# Refining a minibinder against a bacterial oxidoreductase

The starting design is a helical, 67-residue minibinder that sits against strands and a neighboring loop of a bacterial pyridine nucleotide-disulfide oxidoreductase. All structures and shifts in binding described here are computed, not measured.

Target sequence: MWGTSIIKFFDLTLGRTGLTEQEAKNLQIAYAVETITASDHAGYYPGTEKMDIKLVYHKENNLLLGAQIIGKAGVDKRIDVLATALYNNMTVEQLTDLDLAYAPPYNGVWDPIQQMARKI

Starting design: QEEEITIEELIKRLKSGDPEAKELIKKIWNLVKDWESELAKEIKKKIIKVLKEADDKELFEYFIKIQ

Co-folded model of the target and the binder:
Amino acid sequence: MWGTSIIKFFDLTLGRTGLTEQEAKNLQIAYAVETITASDHAGYYPGTEKMDIKLVYHKENNLLLGAQIIGKAGVDKRIDVLATALYNNMTVEQLTDLDLAYAPPYNGVWDPIQQMARKI
Amino acid sequence: QEEEITIEELIKRLKSGDPEAKELIKKIWNLVKDWESELAKEIKKKIIKVLKEADDKELFEYFIKIQ
Repeated sequence: MWGTSIIKFFDLTLGRTGLTEQEAKNLQIAYAVETITASDHAGYYPGTEKMDIKLVYHKENNLLLGAQIIGKAGVDKRIDVLATALYNNMTVEQLTDLDLAYAPPYNGVWDPIQQMARKI
Repeated sequence: QEEEITIEELIKRLKSGDPEAKELIKKIWNLVKDWESELAKEIKKKIIKVLKEADDKELFEYFIKIQ
């Protein structure tokens, strides 16, 4: 059920969990997608790297269906948070409610996952 | 520091018919093929370049066919 994987491809990490957009389309699920580009941690702390996040969610009830992340840093922990959210049948809005650990070297005040969820 | 697979090593494996290299490329393509982000485009470009240099006609047709 939970398809979670992570791949290092040259200097990029690709993570996925749950359904891709294509998988949701093939299953004829009423899905929507949203994407952002976010920094892995606070911009005033050195060494920030960008990541691209794509969420796949059910457009009628906002149930999280899957996620994909590409980036140079911090992909692994975000994919595992999203995998856990899938396991618990969380909605996109509930991701914004998570009390995630925060410190400037590791994330911003709004983690990239929460930045994504707030956009939806 | 562990050495990452270089483009040259990946091409070499594909030319030798390494099934793990073929499966890796297929998995990555399937993850990014519908995604229009800048990082996804970069990955697609790297995959296309690798396929052309490895001259793997069968794998290239696979990617065209599932489009």

Binder residues L10, I25, I28, I43, K46 and I47 gather around the target's aromatic F9. Further along, binder W35 reaches from a loop across target D52–K54 and Q68–I70. The backbones of binder L31 and L39 hydrogen-bond to target Q68 and D52, respectively.

Each mutant is compared with the parent sequence, the best design so far. Changes always refer to the binder.

## 1. D34→S, S37→N, I43→V

Together, D34→S, S37→N and I43→V neither help nor hurt predicted binding. In the binder's loop, S34 remains peripheral and N37 loses serine's hydrogen bond to target D52. The shorter V43 keeps target F9 and L14 but loses L12 and I70. A new salt bridge from binder K46 to target D11 may compensate. The parent sequence stays.

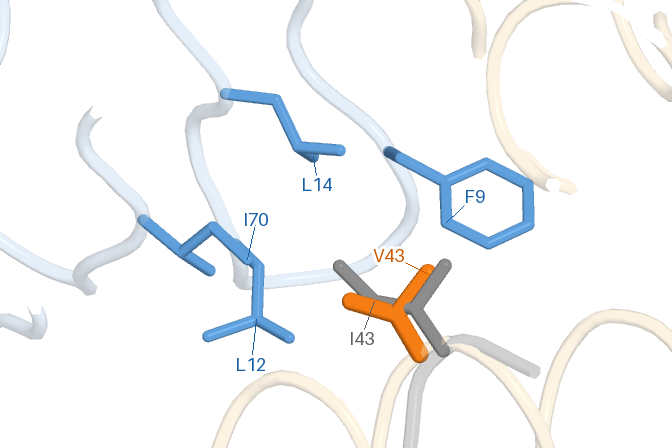
I43→V beside target F9, L12, L14 and I70, with the old side chain gray, the new one orange and target residues blue. Only one of the repeated predictions is pictured each time, with dashes for its possible hydrogen bonds; a bond that most other predictions lack is treated as absent in the text.

## 2. K33→I, A40→M, K46→Q

After K33→I, A40→M and K46→Q, the modelled interface is plausibly less stable. In the parent, K33 has no lasting contact, A40 grazes target D52 and I70, and K46 lies against target F9 and F10. Methionine might crowd alanine's space, but the mutant cannot be placed reliably, so the cause is uncertain. It is dropped.

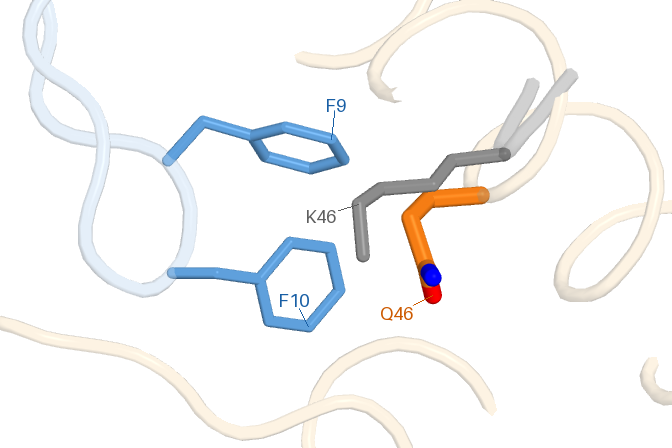
K46→Q with target F9 and F10.

## 3. I25→V, L39→I, A40→E

The I25→V, L39→I, A40→E mutant looks like a step backward in the prediction and is set aside. No dependable bound arrangement emerges. Valine may loosen packing on target F9, isoleucine's earlier branching may fit poorly beside target M51 and I70, and glutamate may be repelled by target D52.

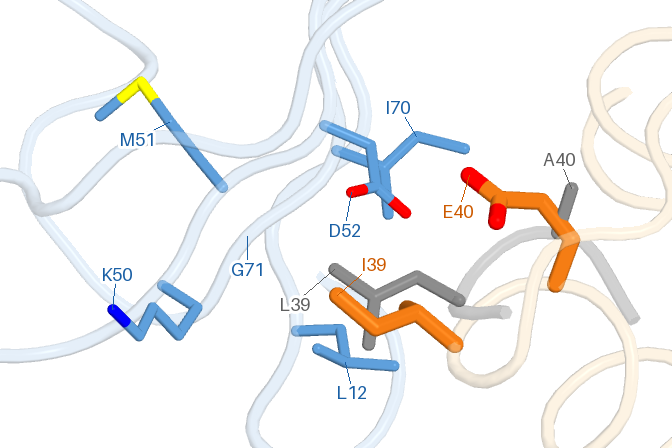
L39→I and A40→E with target M51, D52 and I70.

## 4. I25→M, W35→Q, K46→I

Combining I25→M, W35→Q and K46→I hurts predicted binding, so the parent sequence stays. Small, polar glutamine probably cannot replace tryptophan's broad cover of the target strands. However, both other changes disturb residues touching target F9, and without a trustworthy complex the effects cannot be separated.

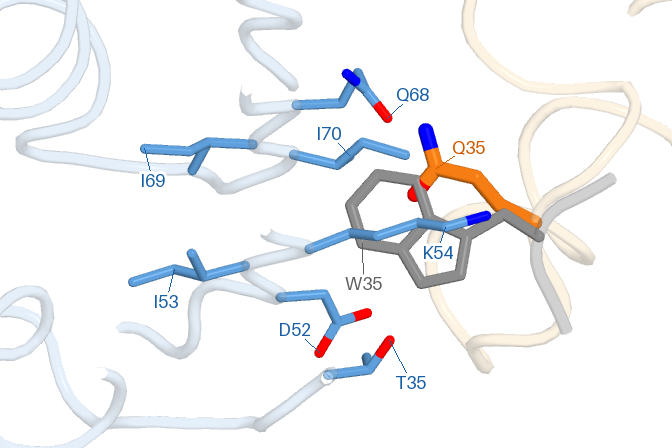
W35→Q with target D52, K54, Q68 and I70.

## 5. I7→L, V32→L, L39→Y

With I7→L, V32→L and L39→Y, the computed interface is plausibly as stable as before. Binder L7 still meets target F10, while L32 settles onto target L14 and I70. The larger Y39 trades target M51 for L12, K50, G71 and K72, and hydrogen-bonds to the target's K50 backbone. Broader contact need not mean a better design, and none of these changes is kept.

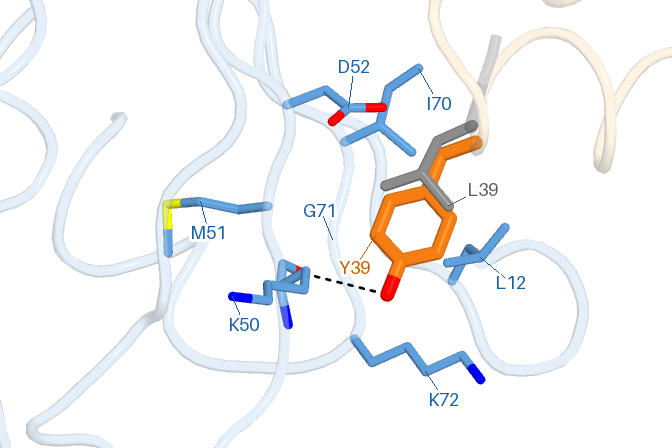
L39→Y with target L12, K50, D52, I70 and K72.

## 6. I28→Y, L31→M, I43→A

Honestly, the I28→Y, L31→M, I43→A mutant looks like a wash in the prediction. On binder helix 2, Y28 hydrogen-bonds to target S5 but leaves F9, and M31 spreads over target L14–R16. On helix 3, alanine surrenders most of the packing at position 43, while binder E42 and K46 form salt bridges to target K72 and D11. Gains and losses may cancel, and the parent sequence stands.

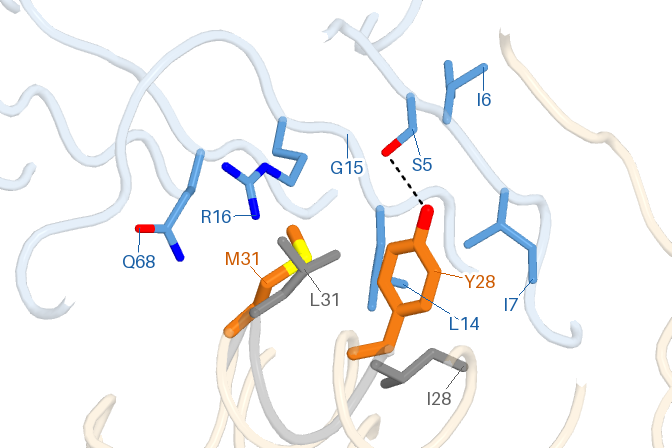
L31→M and I28→Y with target S5, I7, L14 and R16.

## 7. L24→Y, W35→M

The pair L24→Y and W35→M helps predicted binding. Where leucine only brushes target I7, tyrosine rests on target I7 and F9 and hydrogen-bonds to the K8 backbone between them. A ring with a polar tip seems well suited to this strand. Binder M35 covers less than tryptophan but retains target K54, Q68 and I70. Binder D34 gains a backbone hydrogen bond to target K54, while binder L10 leaves target F9. Both changes enter the parent sequence.

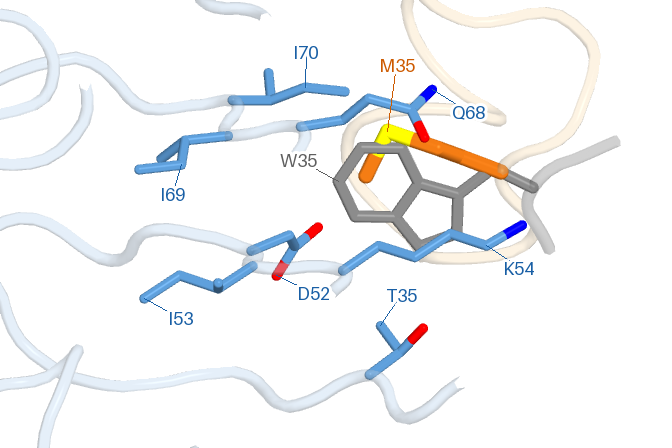
W35→M with target D52, K54, Q68 and I70.

## 8. I28→V, K46→R

Following I28→V and K46→R, the interface is expected to be about as stable as before. Binder V28 holds target F9 but loses target I7. R46 exchanges packing on target F10 for a salt bridge to target D11, perhaps an even trade. The parent is unchanged.

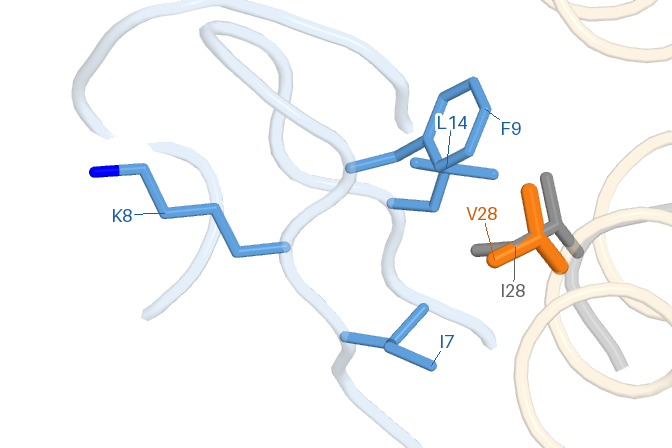
I28→V with target I7, F9 and L14.

## 9. E38→A, L39→F, E42→L

The E38→A, L39→F, E42→L mutant looks level with its parent in predicted binding and is not adopted. F39 extends to target L12, K50, G71 and K72, much as tyrosine does. L42 removes a negative charge near target D11, but it and A38 scarcely reach the target. The contacts do not explain why these apparent benefits yield no gain.

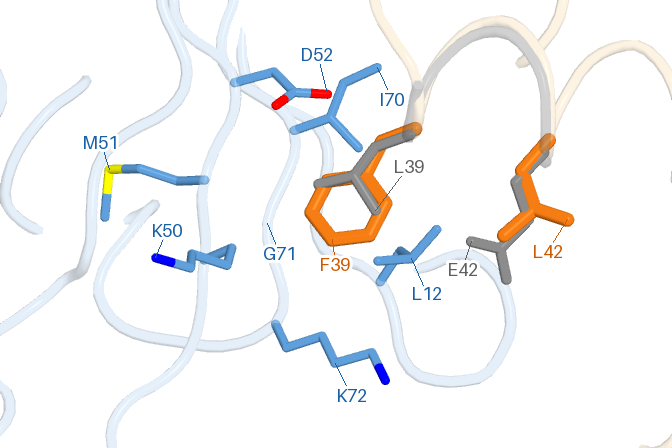
L39→F and E42→L with target L12, K50, D52 and K72.

## 10. E3→A, I43→R

Introducing E3→A and I43→R greatly hurts predicted binding and leaves no reliable placement. The parent's E3 has no steady partner, whereas I43 nestles among target F9, L12, L14 and I70. Forcing a long, charged arginine into that hydrophobic patch is the likelier cause. Both changes are discarded.

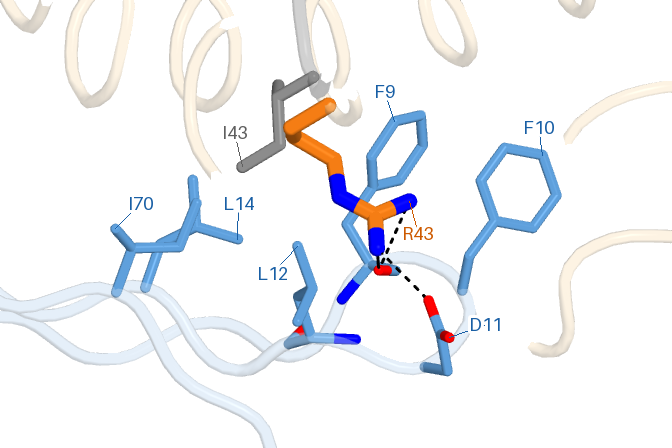
I43→R with target F9, L12, L14 and I70.

## 11. I7→E, I28→V, S37→G

After I7→E, I28→V and S37→G, the modelled interface is plausibly more stable. Binder E7 still lies on target F10, V28 keeps target F9, and G37 gives up the hydrogen bond to target D52. The gains appear nearby, as binder L31, V32 and M35 pick up target G15, I70 and D52, respectively. Flexible glycine and smaller valine may let this stretch settle closer. All three changes carry forward.

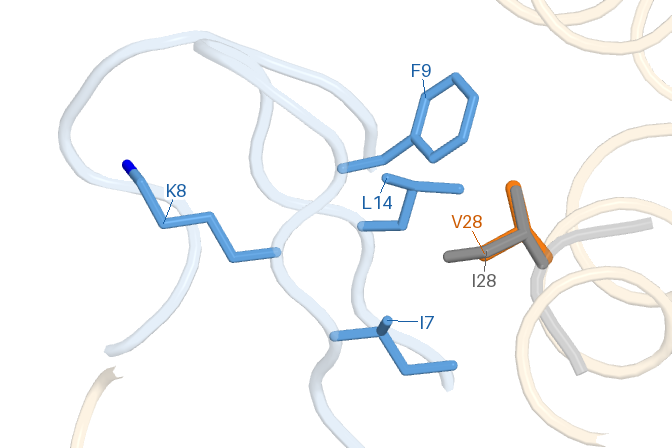
I28→V with target I7, K8, F9 and L14.

## 12. R13→A, L31→I

The R13→A, L31→I mutant is predicted to be a wash. Position 13 makes no lasting target contact either way. I31 keeps target L14 and R16 and the backbone hydrogen bond to target Q68, suggesting that either hydrophobic isomer serves. The parent sequence stays.

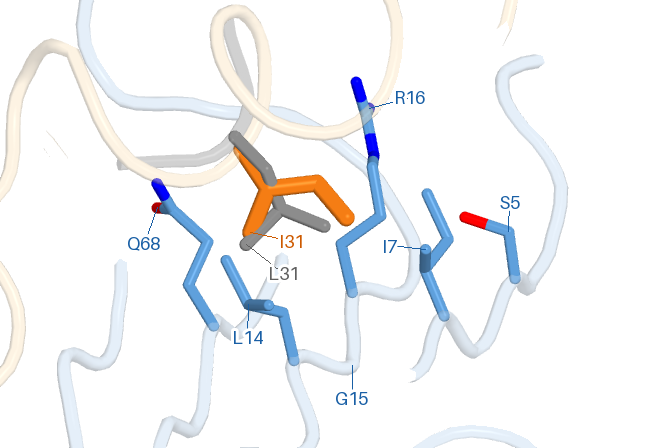
L31→I with target L14, G15, R16 and Q68.

## 13. E4→S, I5→E, V50→I

Together, E4→S, I5→E and V50→I help predicted binding. Near the binder's N-terminus, S4 loses contact with target F10 and position 5 still only skims it. On helix 3, I50 now reaches that ring, which valine does not. Its extra carbon may give F10 a better hydrophobic partner, though its effect is not isolated. All three join the parent sequence.

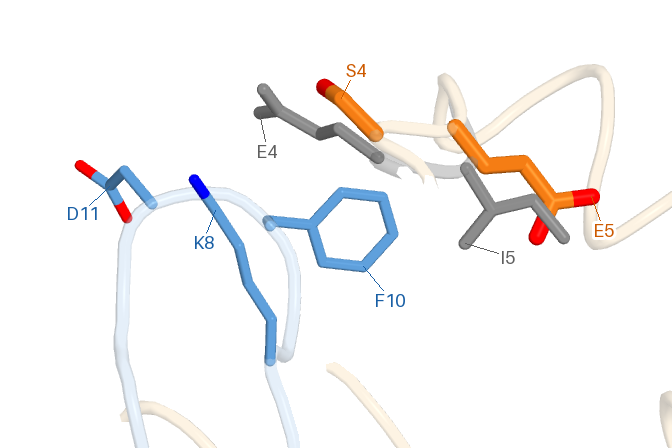
E4→S and I5→E with target K8, F10 and D11.

## 14. D34→K, M35→H, L39→H

With D34→K, M35→H and L39→H, the computed interface is plausibly far less stable. Reversing the charge at position 34 removes a salt bridge to target K54 and a hydrogen bond to target Q68. H35 keeps methionine's partners and H39 hydrogen-bonds to the target's K50 backbone, but both bring polar rings against target I70, which binder V32 and I43 no longer cover. Charge mismatch and poorer hydrophobic packing may both contribute. The mutant is dropped.

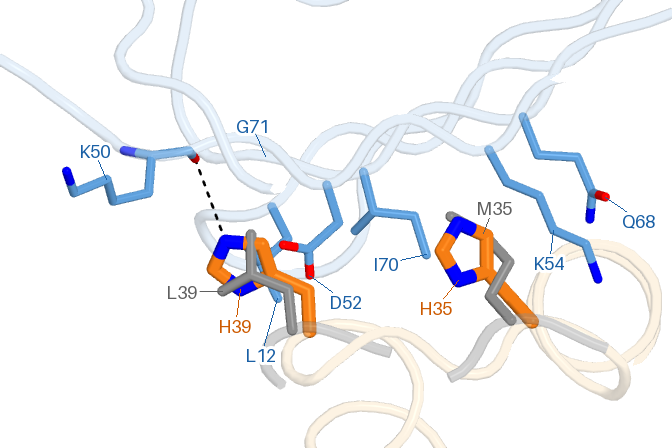
L39→H and M35→H with target K50, D52, K54 and I70.

## 15. V32→L, E38→Q

The V32→L, E38→Q mutant looks like a setback in the prediction and is not kept. L32 loses target I70, and Q38 loses the backbone hydrogen bond to target D52. Binder D34 also loses its salt bridge to target K54 and its hydrogen bond to target Q68, suggesting that changes flanking the loop can displace it.

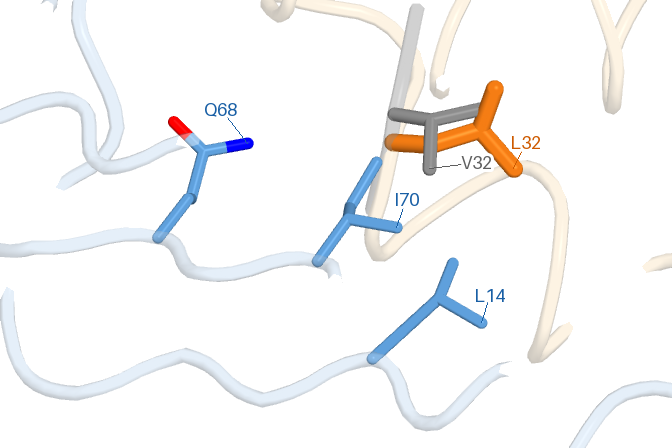
V32→L with target L14, Q68 and I70.

## 16. L31→I, K46→R, F63→I

Combining L31→I, K46→R and F63→I helps predicted binding, and all three are kept. I31 trades packing on target G15 for Q68, and binder V28 takes over target L14 from V32. R46 lies on target F9 and F10 as lysine does, while position 63 has no steady target contact. These small shifts do not explain the gain, and the first two changes each appear earlier in neutral mutants.

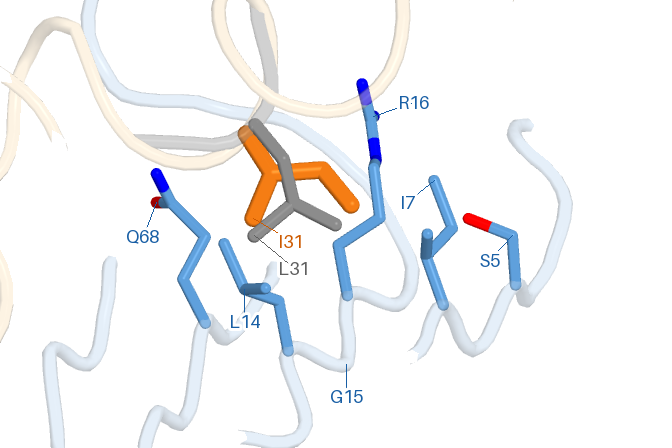
L31→I with target L14, G15, R16 and Q68.

## What this target wants from a binder

The best design is mutant 16, which inherits the changes of mutants 7, 11 and 13 and is predicted to bind far better than the start.

Final design: QEESETEEELIKRLKSGDPEAKEYIKKVWNIVKDMEGELAKEIKKRIIKILKEADDKELFEYIIKIQ

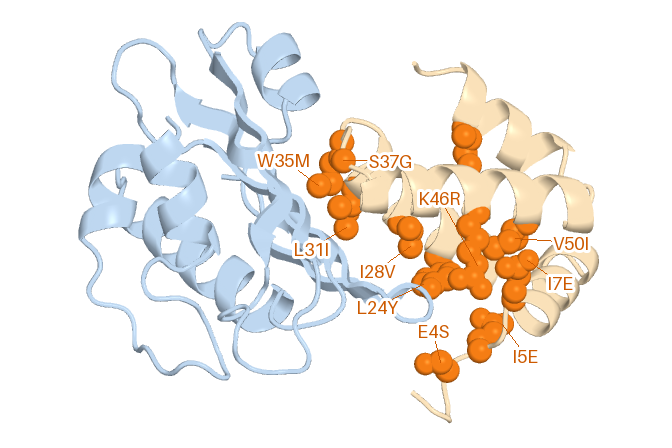
The final complex, with the target pale blue, the binder pale orange and side chains that differ from the start as orange spheres.

The predictions favor hydrophobic cover over target F9, F10, L12, L14 and I70, supplied by medium-sized aliphatic side chains at binder positions 28, 31, 32, 39, 43, 47 and 50. They also favor tyrosine at 24, which combines packing with a hydrogen bond to the target backbone, paired with methionine at 35. A long basic residue at 46 lies along the target's two phenylalanines.

Around the binder's loop, the favored arrangement has aspartate at 34 facing target K54 and accommodates glycine at 37. It preserves backbone hydrogen bonds from position 31 to target Q68 and from 38 and 39 to target D52.

Judging from combined changes, the predictions disfavor arginine at 43, lysine at 34 alongside histidines at 35 and 39, and flanking changes that disturb D34. Mutants with tyrosine or phenylalanine at 39 touch more of the target without any predicted benefit, so fit appears to matter more than bulk.